Side-chain replacements in an antibody Fv against the exodeoxyribonuclease 7 small subunit

The starting design is an antibody Fv that sits against a mostly helical surface of the exodeoxyribonuclease 7 small subunit from Bacteroidota. All structures and binding effects described here come from computation rather than measurement. Residues are numbered sequentially along each chain, and those not marked heavy or light belong to the target.

Target sequence: MAKKENLSYQAAMTELESIMKLLEAGQLDVDDMVKQVQRASELISFCQQKLSKTEEAIAAIFKEDNEA

Starting design: VH: QVQLVQSGAEVKKPGASVKVSCKASGYDFDKHFMSWVRQAPGQGIEWMGWIVAKIGLTNYAQKVQGRVTMTTDRSTSTAYMDLRSLRSDDTAVYYCARLEIIPLEGGGVYLTMDVWGQGTTVTVSS VL: DVVMTQSPLSLPVTLGQPASISCRSSQSLLSSRGNTYLNWFQQRPGQSPRRLIYKVSNRASGVPDRFSGSGSGTDFTLKISRVEAEDVGFYYCMQMKSPSITFGGGTKVEIK

Predicted complex (target, then binder):
């Protein structure tokens, strides 16, 4: 993973875009296609989890203001 | 106990659209593909496409490319097939069928249709 | 697309006699990983298709042992060793070596 949060998210999105192009080209045997779909699923889950952690961090900031 | 239950029969005019649903139960919907096929009266089975339930990736048969959209609603474990610009030769029984992913010894996977819906008759007539 | 050709189109048989259905693909169904992606389905009159055979020769659960599959590369055969009345219907081969699925044209088995 990249050392910065934005780089890690951006790297995942770049890889996902490459996978989608490969799948759309339609040249893969089913064995290879399934491997690419599984990798795409992992990248989507990673990106979703990263967004949820950002939302939690923002919510914590608002709670801190209320306690002040 | 795996079941695929399809929506009821439809009668449509040429140029209309039809959306067939396929509700899945008894398995993890997100871990499978859903395929759609059709069978015109007195004819063989024609594959229309498949969708990866979890991520929505689709692959459509060339003959219906541009007229078909396959989607899923993961919260209800339901697959949909929407066929537009209907013609009389779209009259058929439409089936959903689960693509089972079978892990193989030595690596790799095998995909096959293992469970089929009951079929949905779509009639396109003037 | 991989073209799947079945023969015969119609197969009248006498009860208790064997039946044999041929399926030929326009390309080898052997994957780079050494798996052969050939399936057989049965469709009884008025019913949905059901899986009979996967991976050339593996019977699906609940399929009687009178059904057997064989073949390799581009040439495949489904055999029924002794046809029973319940075997009447259509039989289809299907390939999924390519992500774009194709079926054979079907073979009608009927009792004469």
């Amino acid at each position: 993973m990249a050392k910065k949060e934005n780089l890690s998210y951006q790297a995942a999105m770049t890889e996902l875009e490459s996978i989608m192009k490969l799948l759309e080209a339609g040249q893969l045997d089913v064995d290879d296609m399934v491997k690419q779909v599984q990798r795409a699923s992992e990248l989507i889950s990673f990106c979703q989890q990263k967004l949820s952690k950002t939302e939690e961090a923002i919510a914590a900031i608002f709670k801190e203001d209320n306690e002040a | 106990q795996v079941q695929l239950v399809q929506s009821g029969a439809e009668v449509k005019k040429p140029g209309a659209s039809v959306k067939v649903s396929c509700k899945a139960s008894g398995y993890d919907f997100d871990k499978h593909f859903m395929s759609w096929v059709r069978q015109a009266p007195g004819q063989g089975i024609e594959w229309m496409g498949w969708i990866v339930a979890k991520i929505g990736l689709t692959n459509y048969a060339q003959k219906v490319q541009g007229r078909v959209t396959m989607t899923t609603d993961r919260s209800t474990s339901t697959a949909y097939m929407d066929l537009r610009s209907l013609r009389s030769d779209d009259t058929a029984v439409y089936y959903c069928a689960r693509l089972e992913i079978i892990p193989l010894e030595g690596g790799g996977v095998y995909l096959t249709m293992d469970v089929w819906g009951q079929g949905t008759t779509v009639t396109v007539s003037s | 697309d991989v073209v799947m050709t079945q023969s015969p189109l119609s197969l009248p048989v006498t009860l208790g006699q064997p039946a044999s259905i041929s399926c030929r693909s326009s390309q080898s169904l052997l994957s780079s990983r050494g798996n052969t992606y050939l399936n057989w389905f049965q469709q009884r009159p008025g019913q949905s298709p059901r899986r009979l055979i996967y991976k050339v020769s593996n019977r699906a659960s609940g399929v009687p042992d009178r059904f057997s599959g064989s073949g390799s590369g581009t040439d495949f055969t489904l055999k029924i060793s002794r046809v029973e009345a319940e075997d009447v219907g259509f039989y289809y081969c299907m390939q999924m070596k390519s992500p774009s699925i194709t079926f054979g044209g079907g073979t009608k088995v009927e009792i004469k």

Heavy Phe33, Trp50, Val52, Ile55 and Leu57 cover a largely nonpolar patch formed by Leu23, Met33, Val37, Ser41 and Ile44. In CDR-H3, heavy Val109 and Leu111 meet Val34, and the heavy Val109 backbone hydrogen-bonds to Asp31. Light Ser31, Arg33 and Tyr37 gather around Asp31, while light Lys97 and Pro99 reach Leu28, Val30 and Met33. Each variant is made from, and compared with, the parent, meaning the best design so far.

Heavy Ile55→Arg with light Ser32→Lys is predicted to bind far more weakly than the parent. Heavy Ile55, in CDR-H2, lies against Ser41 and Ile44, whereas light Ser32, in CDR-L1, only grazes Asp29. The variant cannot be placed reliably on the target. A charge beside Ile44 is a plausible cause, although the replacements are not separated.

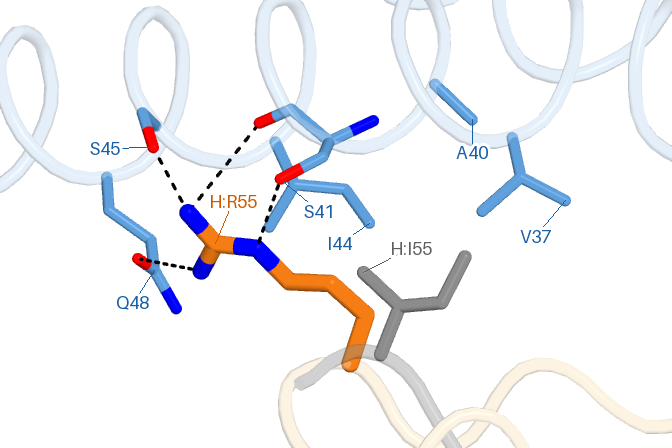
Heavy Ile55→Arg near Ser41 and Ile44, with the old side chain gray, the new one orange and target residues blue. Only one of the repeated predictions is pictured each time, with dashes for its possible hydrogen bonds; the text counts only contacts that most of the models share.

Light Lys97→Ser with light Ser98→Gly registers as a possible affinity gain. In CDR-L3, light 97 keeps its backbone hydrogen bond to Val30, and light Gly98 brushes Leu28, Asp29, Val30 and Met33, where serine had no steady contact. Light Met96 gains Met33 and light Pro99 gains Leu23 and Gly26, though light Tyr37 loses its hydrogen bond to Asp31. Smaller residues may let the loop settle closer. This variant becomes the parent.

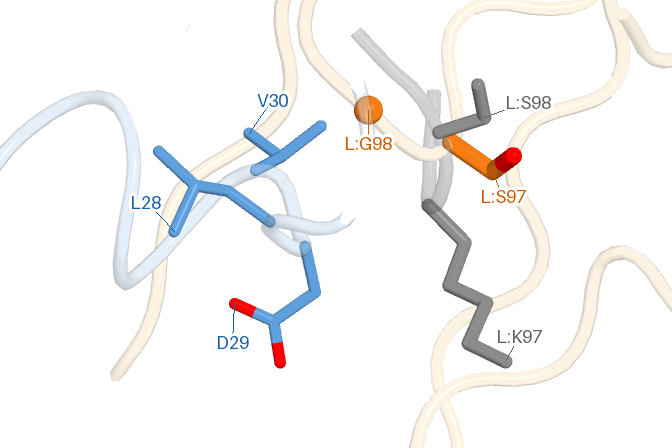
Light Lys97→Ser and Ser98→Gly near Leu28, Asp29 and Val30.

In silico, affinity falls sharply with heavy Trp50→Lys, heavy Leu57→Ile and light Arg33→Lys. In the parent, the two CDR-H2 residues together cover Leu23, Met33 and Val37, and light Arg33 forms a salt bridge with Asp31. No dependable binding mode emerges. Exchanging a broad ring for a charge on nonpolar surface is the likeliest liability.

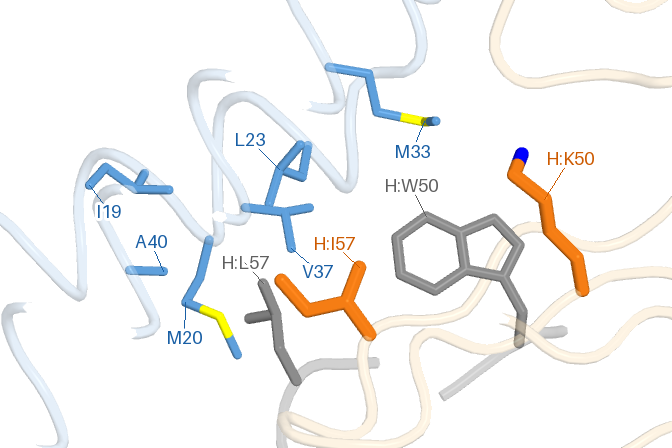
Heavy Leu57→Ile and Trp50→Lys near Leu23, Met33 and Val37.

Against the parent, heavy Ile55→Leu with light Pro99→Arg is predicted to be weaker. Heavy Ile55 touches Ala40, Ser41 and Ile44, and light Pro99 nestles among Leu23, Gly26, Leu28 and Met33. The variant's placement is uncertain. Leucine preserves nonpolar character, so suspicion falls more on the long, charged arginine in a site that held a compact ring.

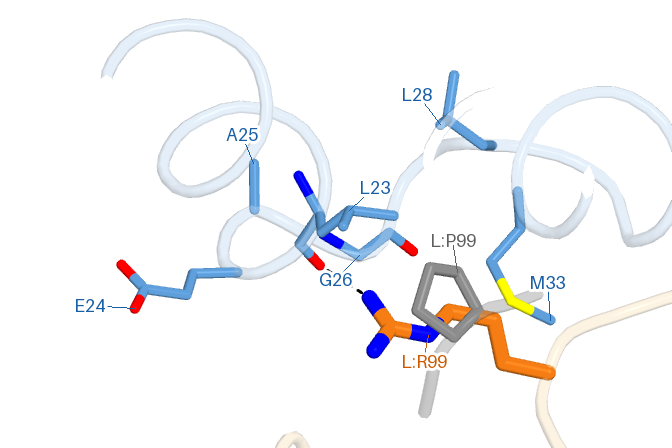
Light Pro99→Arg near Leu23, Gly26, Leu28 and Met33.

Light Tyr37→Val, Ser97→Gly and Gly98→Val together point to a large possible loss of affinity. All three parent residues adjoin Val30, and the variant finds no reliable position. Removing the CDR-L1 ring while moving the glycine in CDR-L3 may disturb the fit around Val30.

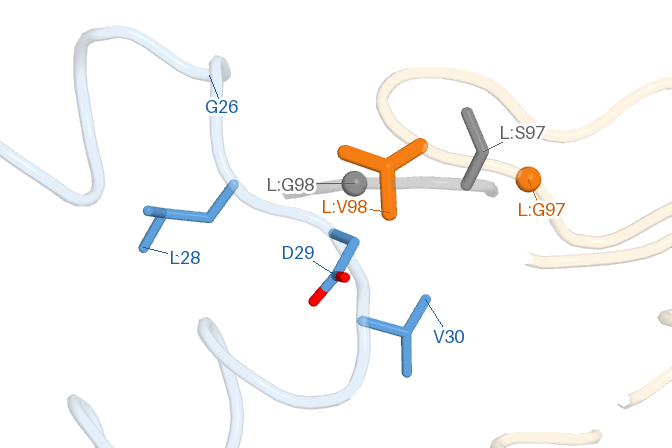
Light Gly98→Val and Ser97→Gly near Leu28, Asp29 and Val30.

With heavy Phe33→Met and light Gly98→Gln, computed affinity declines. In CDR-H1, heavy Phe33 rests on Val37, but the methionine merely skims the target's Met33, and light Gln98 holds no steady contact. The Fv shifts, so that heavy Lys54 gains a hydrogen bond to Ser45 while heavy Val109 loses its bond to Asp31. Either the missing ring or the added bulk in CDR-L3 could be responsible.

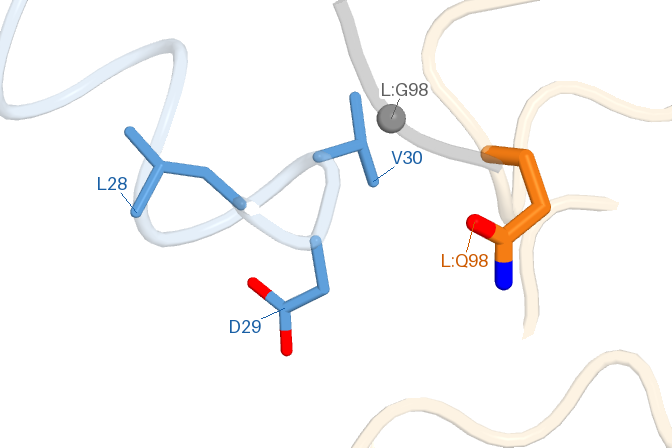
Light Gly98→Gln near Leu28, Asp29 and Val30.

Heavy Val52→Met, heavy Leu57→Ile and light Arg33→Phe give far weaker predicted binding than the parent. Both heavy positions normally touch Val37, and phenylalanine cannot reproduce the light Arg33 salt bridge with Asp31. The complex is not modelled with confidence. Heavy Leu57→Ile has now appeared in two large losses, suggesting that branching near the backbone fits poorly, but it is never tested alone.

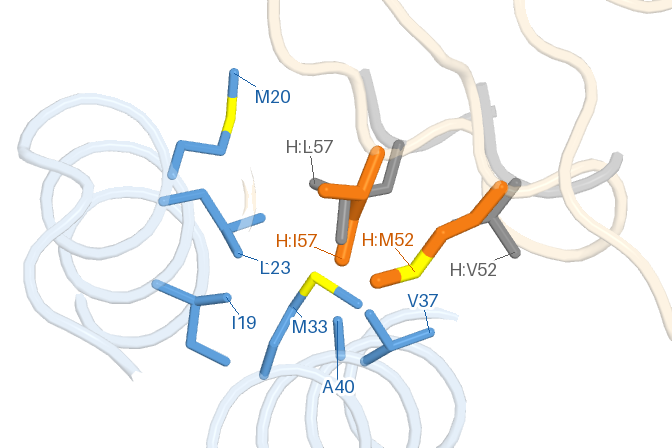
Heavy Leu57→Ile and Val52→Met near Leu23, Met33 and Val37, with the variant laid onto the parent's pose.

A large possible affinity loss accompanies heavy Phe33→Leu with light Tyr37→Phe. The parent's rings lie against Val37 and Val30, respectively, and the variant has no trustworthy placement. Both replacements look conservative, but one removes an aromatic face and the other a hydroxyl near Asp31, and either may matter.

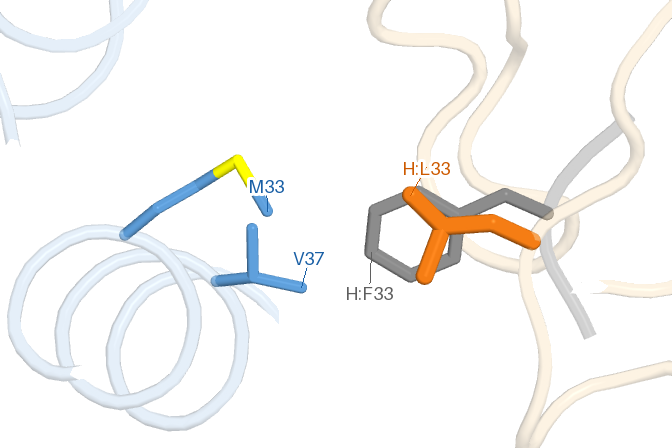
Heavy Phe33→Leu near Met33 and Val37.

Modelled affinity drops steeply for light Tyr37→Phe with light Pro99→Ala. Again the Fv cannot be positioned with confidence. Alanine offers less surface to Leu23, Leu28 and Met33 than proline and frees the loop backbone. However, the phenylalanine is shared with the previous variant and could account for both declines.

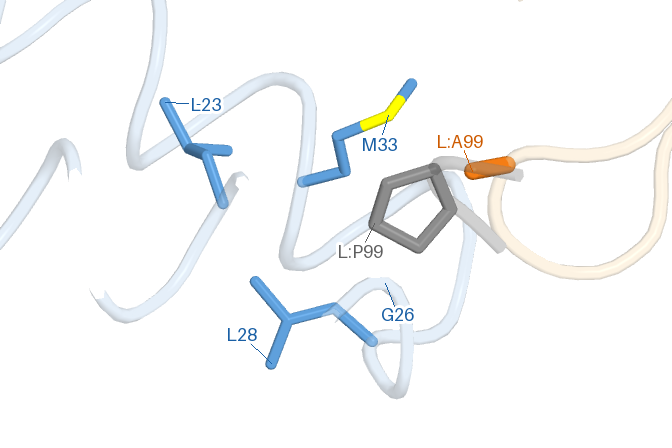
Light Pro99→Ala near Leu23, Gly26, Leu28 and Met33.

Relative to the parent, heavy Val52→Tyr with heavy Gly56→Asp is predicted to be stronger. The tyrosine keeps the contact with Val37, and heavy 56 stays clear of the target before and after. Heavy Lys54 gains Ser41 and a hydrogen bond to Ser45, and heavy Ile101 gains Val34, while light Pro99 leaves Leu23 and Leu28. The benefit may therefore come indirectly, from reseating the heavy chain. Both replacements are carried forward.

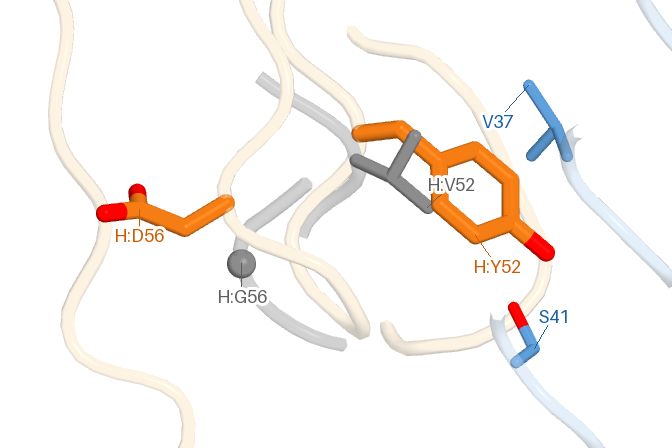
Heavy Val52→Tyr and Gly56→Asp near Val37 and Ser41.

Light Ser97→Lys with light Ser100→Pro appears to leave predicted affinity unchanged. The restored lysine only grazes Val30, without the backbone hydrogen bond, and light 100 makes no steady contact in either form. Light Ser31 gains a hydrogen bond to Asp31 as heavy Val109 loses its own. Serine at light 97 thus seems dispensable in this setting, and the parent is retained.

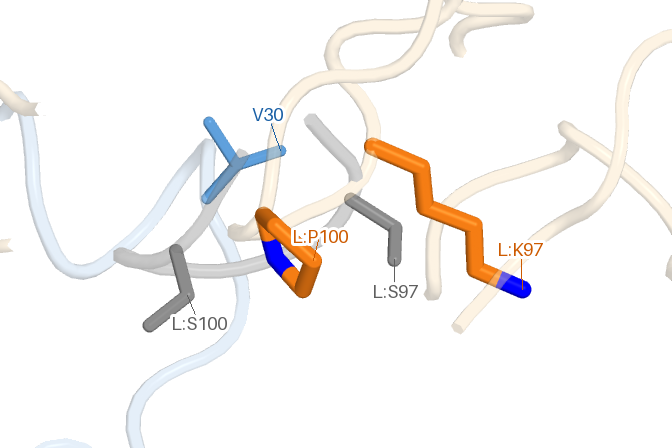
Light Ser97→Lys and Ser100→Pro near Val30.

In silico, affinity improves with heavy Ile55→Phe, heavy Leu57→Tyr and light Tyr37→Arg. Heavy Phe55 keeps Val37, Ala40 and Ile44, gives up Ser41 and reaches Met20 and Leu23. Heavy Tyr57 extends from Leu23 to Met33 and Val37. Light Arg37 trades the tyrosine's Val30 contact and Asp31 hydrogen bond for a salt bridge with Asp31, and the light Ser97 bond to Val30 is lost. Wider nonpolar coverage and charge pairing may both contribute. This variant becomes the parent.

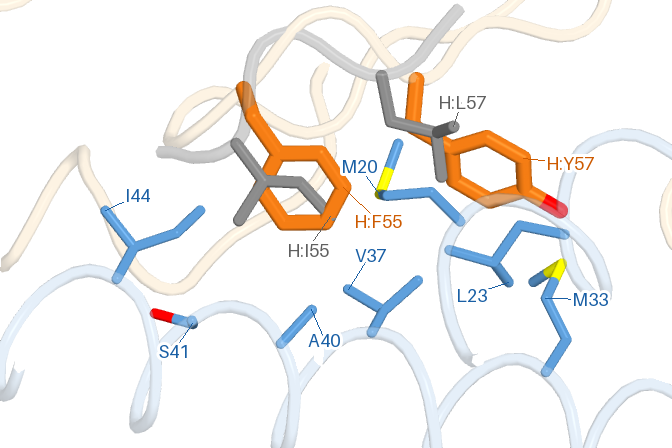
Heavy Ile55→Phe and Leu57→Tyr near Met20, Leu23, Met33, Val37 and Ile44.

Light Ser32→Lys with light Arg33→Ala is predicted to be about equivalent to the parent. The lysine forms salt bridges with Asp29 and Asp32, where serine hardly reached Asp29, while the alanine gives up most of the arginine's contact with Asp31. The effects may cancel, or exposed ion pairs may be worth little here. Neither replacement is kept, but the tolerated lysine makes heavy Arg55 the likelier culprit in the first variant.

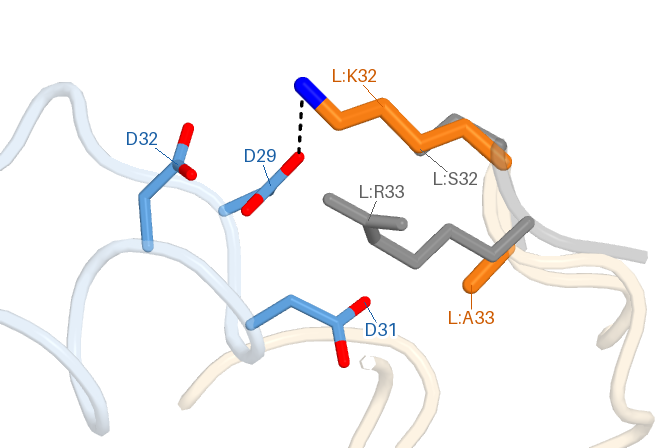
Light Arg33→Ala and Ser32→Lys near Asp29, Asp31 and Asp32.

Heavy Phe55→Ile with light Met96→Leu registers as possibly neutral for affinity. The isoleucine loses Leu23 and recovers Ser41, still touching Met20, Val37, Ala40 and Ile44. Light Leu96 meets Val30 more fully than methionine does, while light Pro99 loses Met33. Unless the leucine compensates, heavy 55 does not need an aromatic ring. The parent stands.

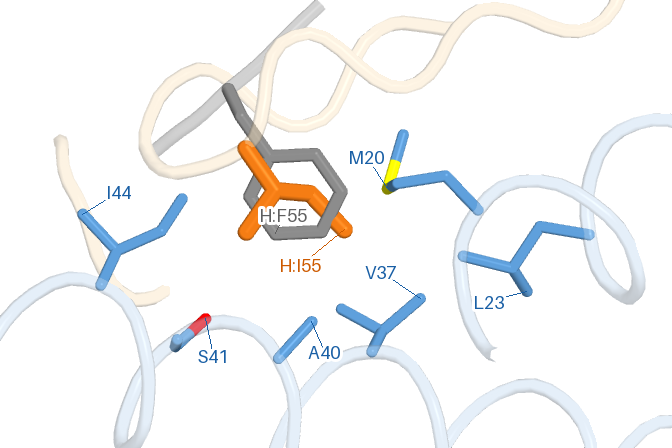
Heavy Phe55→Ile near Met20, Leu23, Val37, Ser41 and Ile44.

For light Ala60→Ser with light Pro99→Asp, computed affinity declines sharply. Light 60, in CDR-L2, makes no steady target contact in either form. The aspartate loses the proline's contact with Met33, and the heavy Val109 bond to Asp31 disappears. Light 99 is the probable cause, since a carboxylate suits neither this nonpolar site nor the acidic stretch nearby.

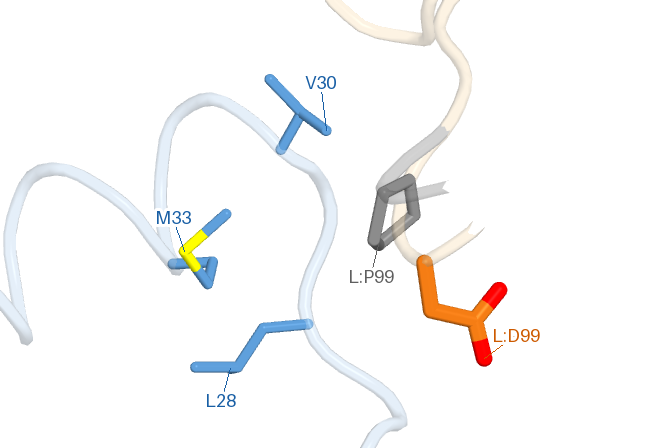
Light Pro99→Asp near Leu28, Val30 and Met33.

The best design overall comes from the twelfth variant and carries heavy Tyr52, Phe55, Asp56 and Tyr57 with light Arg37, Ser97 and Gly98. It is predicted to bind far better than the start, with moderate confidence in the modelled interface.

Final design: VH: QVQLVQSGAEVKKPGASVKVSCKASGYDFDKHFMSWVRQAPGQGIEWMGWIYAKFDYTNYAQKVQGRVTMTTDRSTSTAYMDLRSLRSDDTAVYYCARLEIIPLEGGGVYLTMDVWGQGTTVTVSS VL: DVVMTQSPLSLPVTLGQPASISCRSSQSLLSSRGNTRLNWFQQRPGQSPRRLIYKVSNRASGVPDRFSGSGSGTDFTLKISRVEAEDVGFYYCMQMSGPSITFGGGTKVEIK

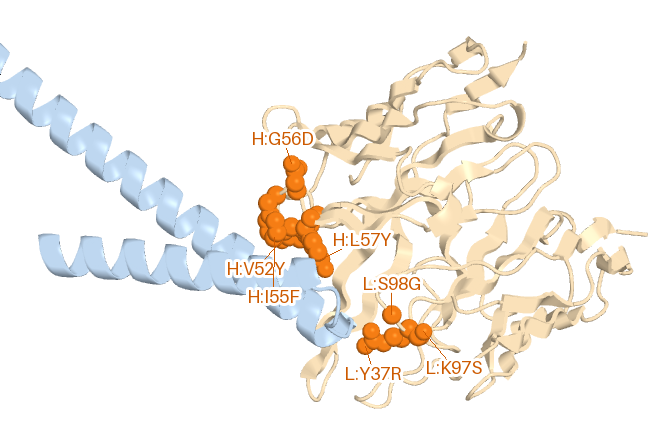
The final complex, with the target pale blue, the binder pale orange and side chains that differ from the start as orange spheres.

For this target, the predictions favor broad nonpolar coverage of Met20, Leu23, Met33, Val37 and Ile44, supplied by aromatic residues at heavy 33, 50, 52 and 57 and by phenylalanine or isoleucine at heavy 55. Heavy Lys54 reaches Ser45 at the rim, and nonpolar CDR-H3 residues cover Val30 and Val34. Asp31 is best met by the heavy Val109 backbone and a side chain at light 37 that can donate a hydrogen bond, with arginine in the best design. CDR-L3 fares best with glycine at light 98 and proline at light 99. The predictions disfavor charges at heavy 50, heavy 55 and light 99, isoleucine at heavy 57, and purely nonpolar residues at light 37, although each of these preferences is inferred from replacements made in combination.